# Reading a minibinder's interface with an eRF1 domain protein

The target is an eRF1 domain-containing protein from Haladaptatus pallidirubidus, or possibly one domain of it: MRTRLLGTYSVEYATVQGLHQLVEKADEQLLDAEQREGRKRLDEFYSRLRDGDLVAYSIEEVEQAIRFGAVDTVLIASTVPRNQRKDLETSVEQQGGDDYVIASDTERGSQFVNAFSGVGALLRFPVK

The starting minibinder has 63 residues: SPAIEKYLDAIKKKAEEKGIEIPAEELQQFKDLVEDLKSPKLQLKLLKRIAKKYGVEDDVDFN

The two are predicted to dock like this:
């Protein structure tokens, strides 16, 4: 009982704990990768904003760009209502574009929320 | 830039008249963003967008 049952329980418990830790670690790595890519795309947004090239901001400009099929990537802050976010994501994905959720608790993310209401786009071609 | 600060001060004032206090940190973020833009045309467009966010675009003189 003592060693064999404790050993069996410990191995089974450690195996279950190992699986849980593996899933948690994989989930953390996926979130980290998405956050890193989102930050890279946000940096590109600010670079294009500076030059006024192939960028759109505000819901009106982004929706217009979607109507023209011009959106390569839409950036949406986590504070944007889920229904509005899903609508934008669906529209952009249907025309072959990408979407990224921007964390609002970083310096650049808070700036994105405060200045642009958390919606911006990288464009394939100029609109208007 | 004195012109950018003038517009942001006007936006702040008009927002306050509508009962909206813009945090100083947000005003500094707006100043930094606008000052980094390549041209006065881009700067004015963003200032108008910021004013529109607070419902004061028509109340601020951008001329």

The site is mostly helical. The target presents Tyr46 and Leu49 through Gly52, a stretch from Tyr57 to Glu61, and another from Glu107 to Ser117. The binder meets them with helix 2, helix 3 and the connecting loop.

All structures and binding outcomes here are predictions, with no experimental measurements behind them. Each variant is made from, and compared with, the best design so far, called the incumbent.

## Helix 2 and the connecting loop

Q: Does Q29Y help or hurt?

A: It is predicted to hurt badly. Gln29, on binder helix 2, hydrogen bonds to the target's Ser110 and Asn114 and rests against Gln111. With tyrosine, no reliable bound structure emerges. A rigid ring may be unable to stand in for an amide that both donates and accepts hydrogen bonds.

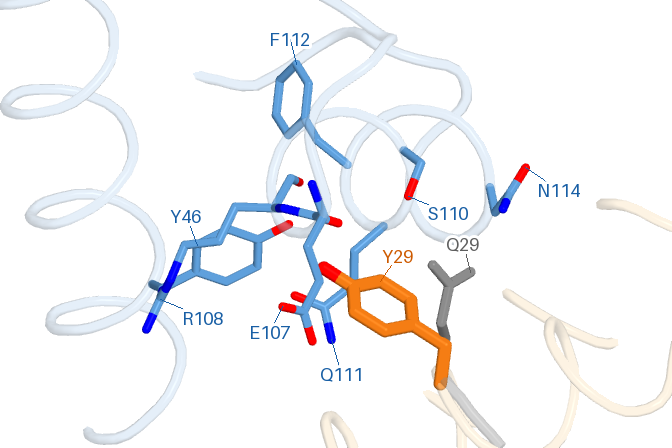
Q29Y laid onto the incumbent's pose near target Ser110, Gln111 and Asn114, with the old side chain gray, the new one orange and target residues blue. Throughout, dashed lines are the polar contacts of just the one model drawn; the text counts only contacts that most of the models share.

Q: What happens to binding if we go with K38Y?

A: Predicted binding gets weaker. Lys38, in the binder's loop, makes a backbone-to-backbone hydrogen bond with target Arg50 and touches Asp51. Tyrosine keeps both and adds packing against Arg50, so the cost may lie in removing a positive charge beside an aspartate.

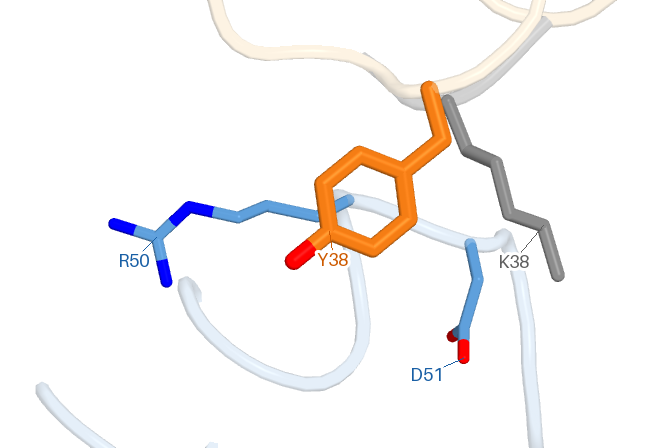
K38Y beside target Arg50 and Asp51.

## The face of helix 3

Q: What's L46N likely to do to binding?

A: Likely diminish it. Binder Leu46 lies against the target's Tyr57 and Phe116, while asparagine reaches only Tyr57. Neighbours shift too: binder Arg49 trades its hydrogen bond to target Ser117 for one to the Ala115 backbone. A polar amide probably suits this aromatic patch less well than leucine does.

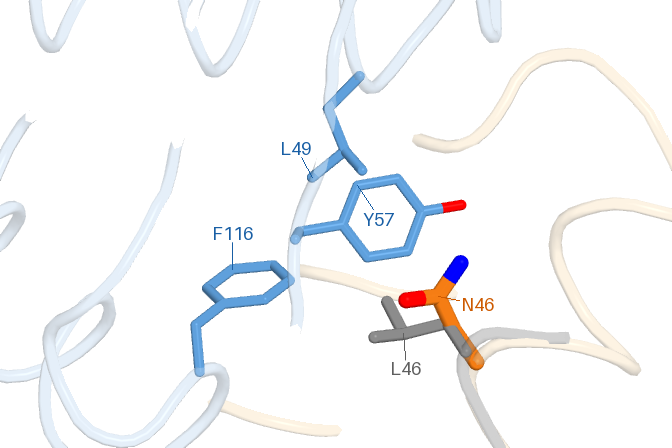
L46N with target Leu49, Tyr57 and Phe116.

Q: Does K45Y help or hurt?

A: It hurts a great deal in the prediction. Binder Lys45 leans on target Tyr57 and forms a salt bridge with Glu61. The variant cannot be placed on the target with confidence, so there are no new contacts to read. The ring's bulk is one possible cause.

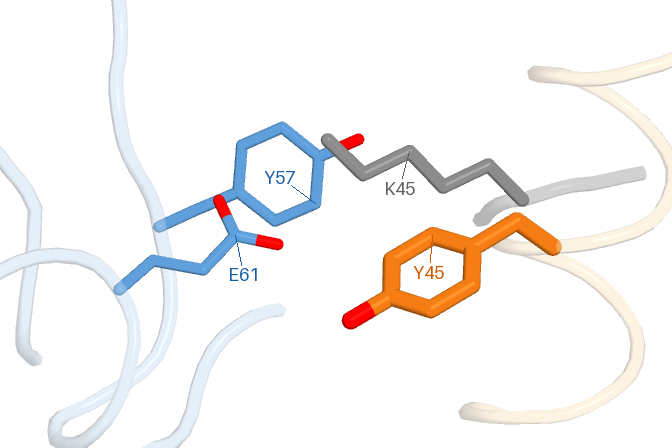
K45Y with target Tyr57 and Glu61.

Q: What happens to binding with K53R?

A: It gets weaker in the model. Binder Lys53 touches target Asn114 and hydrogen bonds to its backbone. Arginine does the same with the same charge, so the contacts leave this loss unexplained.

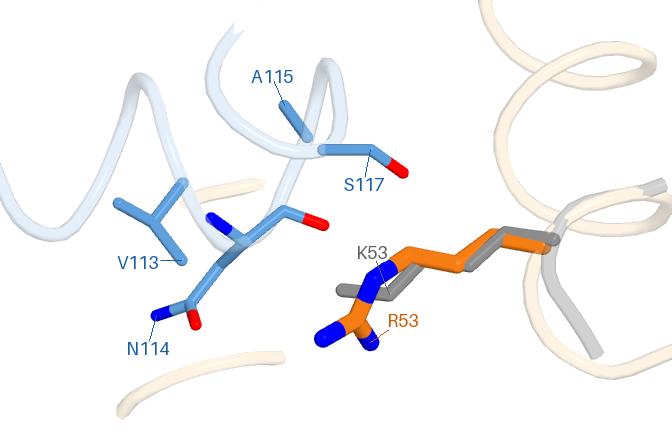
K53R near target Val113, Asn114, Ala115 and Ser117.

## Around the target's Leu49, Arg50 and Phe116

Q: What's L37I likely to do to binding?

A: Likely nothing, and the incumbent stays. Either isomer lets the binder's loop make a hydrophobic contact with target Leu49. Binder Lys45 and Leu46 lose touch with target Tyr57, at no evident cost.

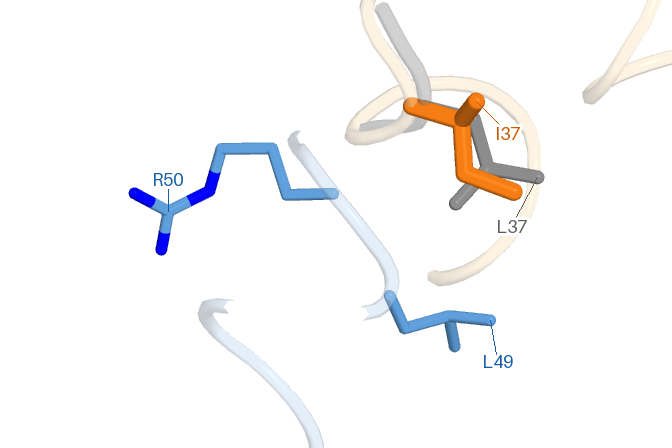
L37I beside target Leu49 and Arg50.

Q: Does D36K help or hurt?

A: It is expected to hurt severely. Asp36, on binder helix 2, sits against target Arg50 and forms a salt bridge with it. Lysine only grazes that arginine, and binder Lys45 and Leu46 again lose target Tyr57. Since L37I tolerates that second change, replacing attraction with repulsion is the likelier cause.

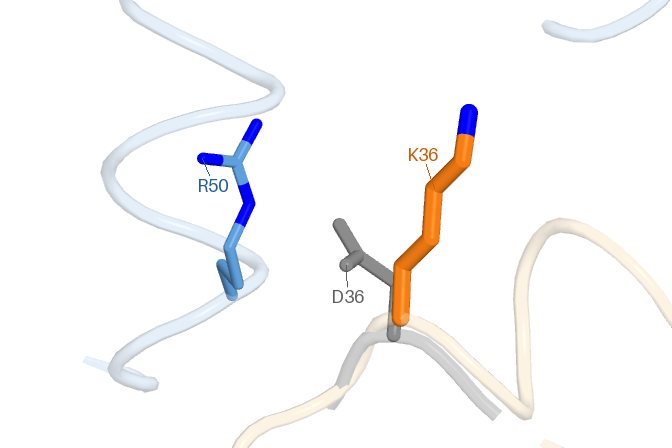
D36K beside target Arg50.

Q: What happens to binding if we go with L46A?

A: Computed binding gets much weaker. Binder Leu46 spans target Tyr57 and Phe116, and alanine yields no dependable pose. Together with L46N, this suggests the position needs both hydrophobic character and enough size to reach the rings.

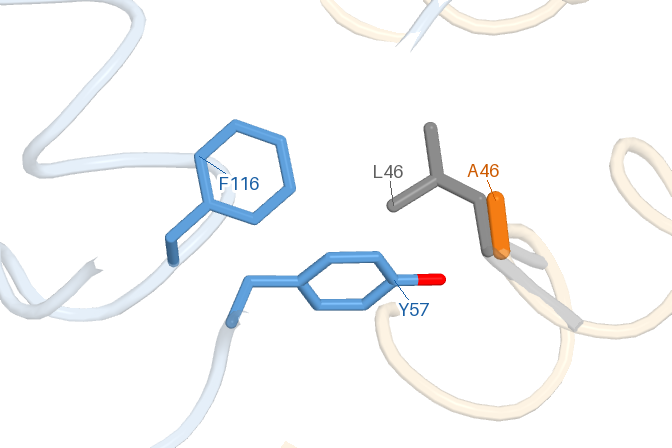
L46A laid onto the incumbent's pose, with target Tyr57 and Phe116.

Q: What's D36E likely to do to binding?

A: Likely enhance it, and this variant becomes the incumbent. Where binder Asp36 pairs with target Arg50 alone, glutamate forms salt bridges with both Arg50 and Arg108. The extra methylene apparently carries the same negative charge within reach of another partner.

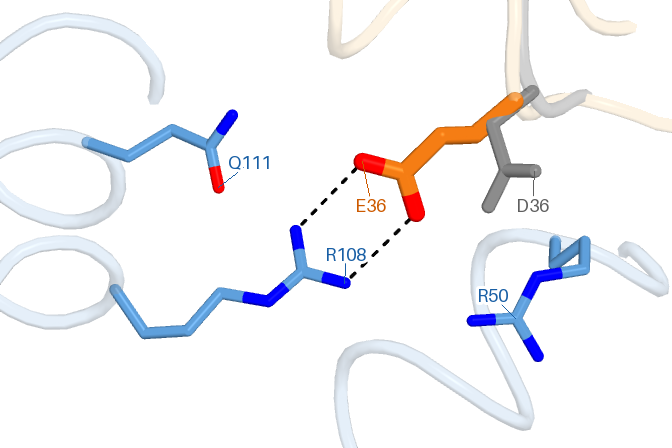
D36E with target Arg50, Arg108 and Gln111.

## Along the target's Asn114 and Ala115

Q: Does E26Q help or hurt?

A: It is predicted to hurt. Glu26, on binder helix 2, rests against target Asn114, as does glutamine. Elsewhere, binder Glu36 gains packing against target Arg50 while binder Lys38 loses it. These small shifts offer no clear explanation.

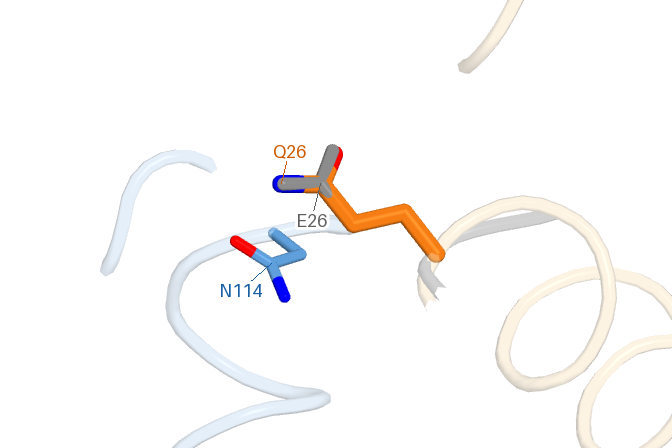
E26Q beside target Asn114.

Q: What happens to binding with R49H?

A: Predicted binding improves, so R49H joins D36E in the incumbent. Arg49, on binder helix 3, lies against target Tyr57 and Ser58. Histidine keeps both contacts and adds a hydrogen bond to the backbone of target Ala115. Its compact ring plausibly positions a polar group with less flexibility to give up than arginine has.

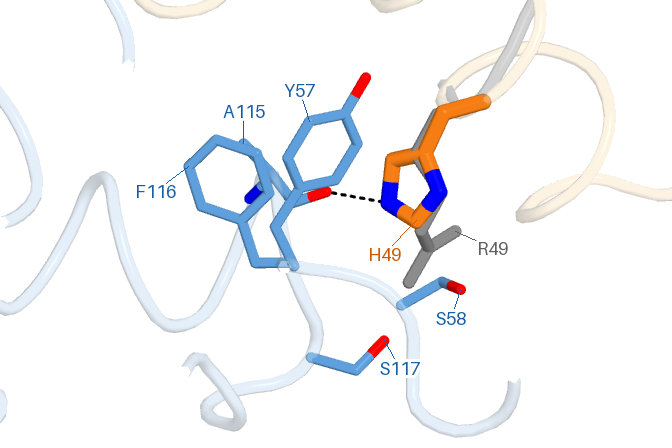
R49H among target Tyr57, Ser58, Ala115, Phe116 and Ser117.

Q: What's F30Y likely to do to binding?

A: Likely nothing, so it is not kept. Phe30, on binder helix 2, covers target Asn114 and Ala115. Tyrosine preserves this and adds a hydrogen bond to the Asn114 backbone. That bond may merely repay the cost of taking the hydroxyl out of water.

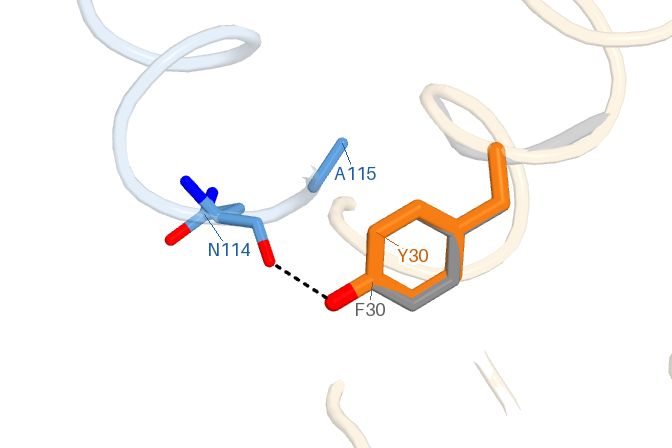
F30Y beside target Asn114 and Ala115.

Q: Does L33W help or hurt?

A: It hurts in the model. Leu33, on binder helix 2, nestles among target Tyr46, Leu49, Gln111 and Phe116. Tryptophan keeps the aromatic contacts and hydrogen bonds to Gln111, but loses Leu49. Binder Gln29 also loses its hydrogen bonds to target Ser110 and Asn114, and binder Glu26 parts from Asn114. The large ring seems to dislodge the neighbouring turns of the helix.

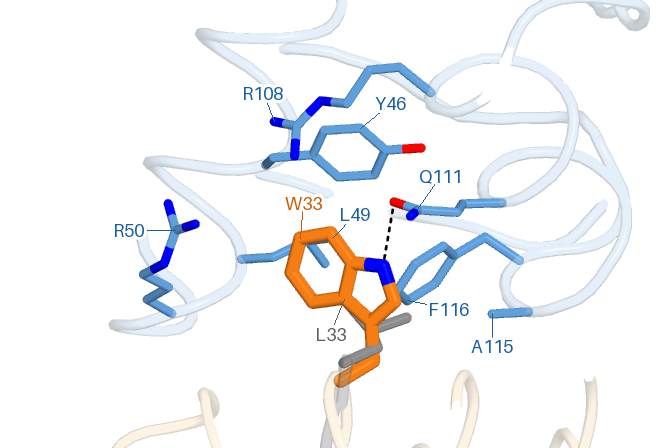
L33W among target Tyr46, Leu49, Gln111 and Phe116.

Q: What happens to binding if we go with E26S?

A: Nothing really; predicted binding is roughly unchanged, and the incumbent stands. The shorter serine scarcely reaches target Asn114, and binder Lys53 loses its hydrogen bond to that residue's backbone. The packing supplied by binder Glu26 appears to contribute little.

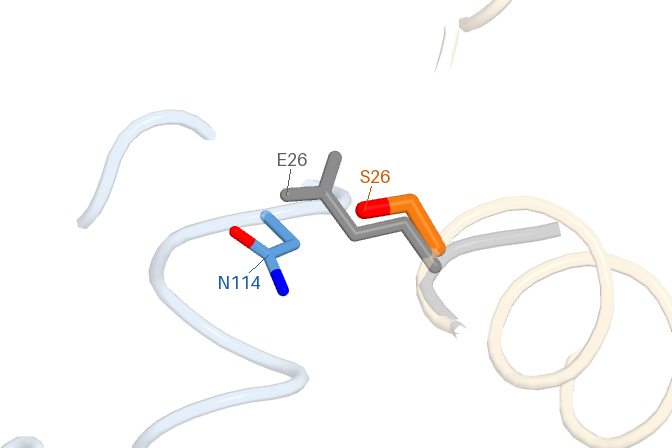
E26S beside target Asn114.

## The rim and the hydrophobic centre

Q: What's K45E likely to do to binding?

A: Likely nothing, and the binder keeps Lys45. Glutamate gives up the salt bridge with target Glu61 and only brushes Tyr57. Tolerance of a charge reversal suggests this bridge is worth little, perhaps because water screens it.

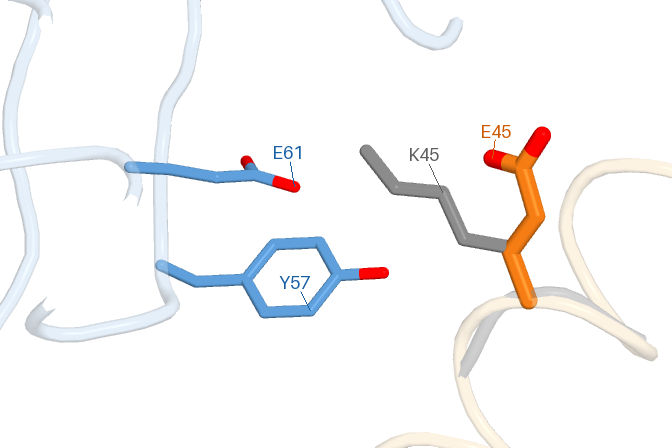
K45E with target Tyr57 and Glu61.

Q: Does K45L help or hurt?

A: It is expected to hurt. Leucine loses the bridge to target Glu61 and most contact with Tyr57, while binder His49 gains contact with target Phe116. K45E suffers the same losses harmlessly, so the trouble may be a sizeable hydrophobic group left with little to pack against.

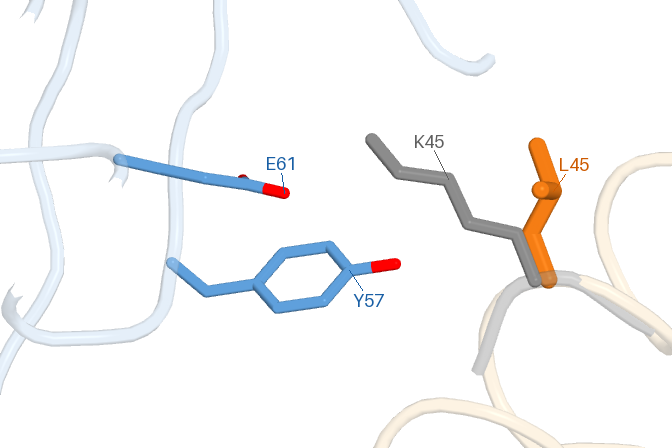
K45L with target Tyr57 and Glu61.

Q: What happens to binding with L33Y?

A: Modelled binding gets far weaker. Tyrosine hydrogen bonds to target Gln111 and touches Ala115, but abandons Tyr46, Leu49 and Phe116. As with L33W, binder Gln29 loses its hydrogen bonds and binder Glu26 its contact. Tryptophan at least holds on to the target's aromatic rings, which may explain its smaller penalty.

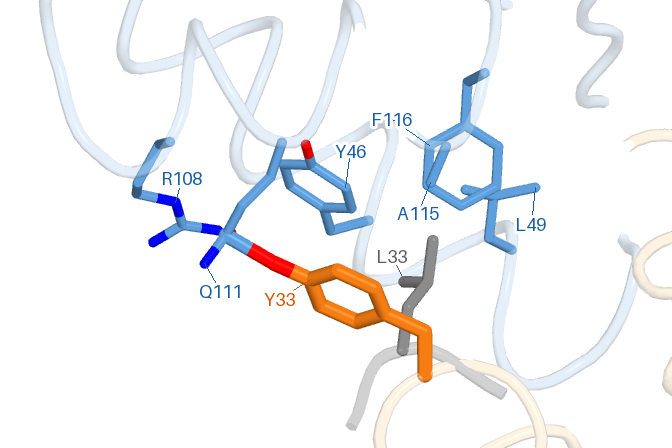
L33Y with target Tyr46, Leu49, Gln111, Ala115 and Phe116.

Q: What's E26Q likely to do now that the incumbent carries R49H?

A: Likely nothing, and it is not adopted. Glutamine again touches target Asn114 just as glutamate does. The contacts do not explain why the earlier penalty disappears, which is a reason to be cautious about any single comparison.

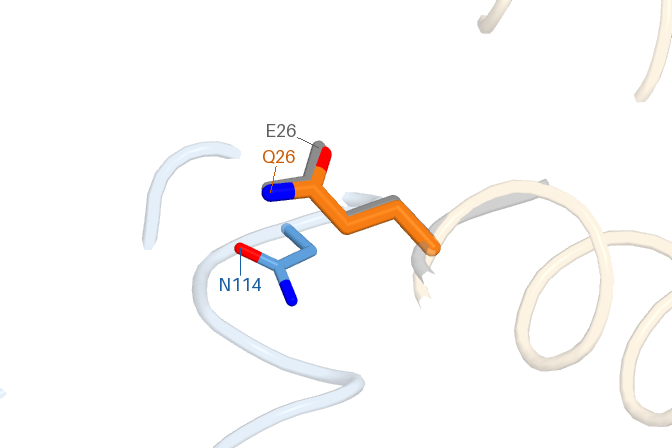
E26Q next to target Asn114.

Q: Does K45A help or hurt?

A: Neither, by prediction, so the incumbent stays. Alanine cannot pair with target Glu61 and hardly meets Tyr57. Since trimming binder Lys45 costs so little, the leucine and tyrosine penalties probably come from the hydrophobic bulk they introduce.

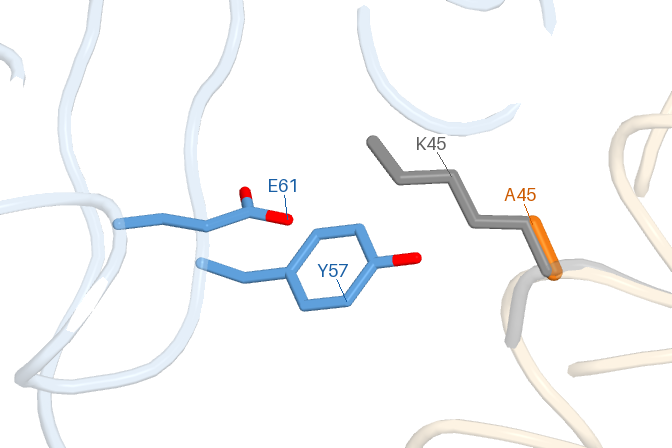
K45A with target Tyr57 and Glu61.

## The whole interface

The best design carries D36E+R49H. It has a confidently modelled interface and is predicted to bind far better than the start.

Its sequence is: SPAIEKYLDAIKKKAEEKGIEIPAEELQQFKDLVEELKSPKLQLKLLKHIAKKYGVEDDVDFN

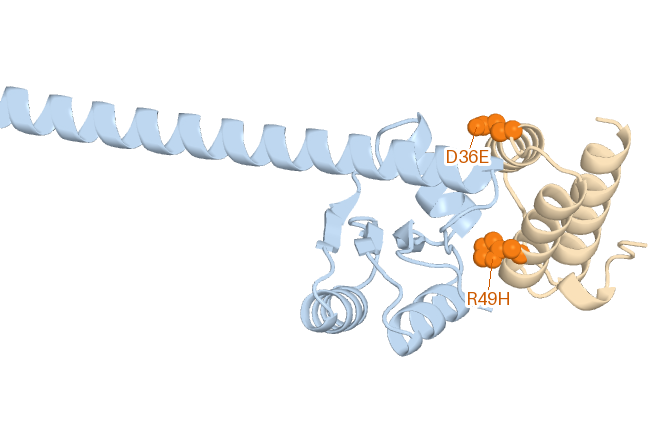
The final complex, with the target pale blue, the binder pale orange and the side chains of D36E+R49H as orange spheres.

The predictions favor a hydrophobic centre of the right size. Binder Leu33 fits among target Tyr46, Leu49 and Phe116, while binder Leu46 covers target Tyr57 and Phe116. Large aromatics at position 33 fare poorly even when they add a hydrogen bond, as do alanine and asparagine at 46. The binder has more latitude at 37, which takes leucine or isoleucine, and at 30, which takes phenylalanine or tyrosine.

Around that centre, the models favor well-placed polar groups. Binder position 36 does best with glutamate, which can reach target Arg50 and Arg108, although only the Arg108 bridge appears in the final model. Lysine there is strongly disfavored. Binder His49 combines packing on target Tyr57 and Ser58 with a hydrogen bond to the Ala115 backbone, and binder Gln29, bonded to target Ser110 and Asn114, is much preferred to tyrosine.

At the binder's rim, lysine is favored over tyrosine at 38 and over arginine at 53. Position 26 accepts serine, with mixed results for glutamine. Position 45 can do without its salt bridge, but the predictions argue against putting a bulky hydrophobic side chain in its place.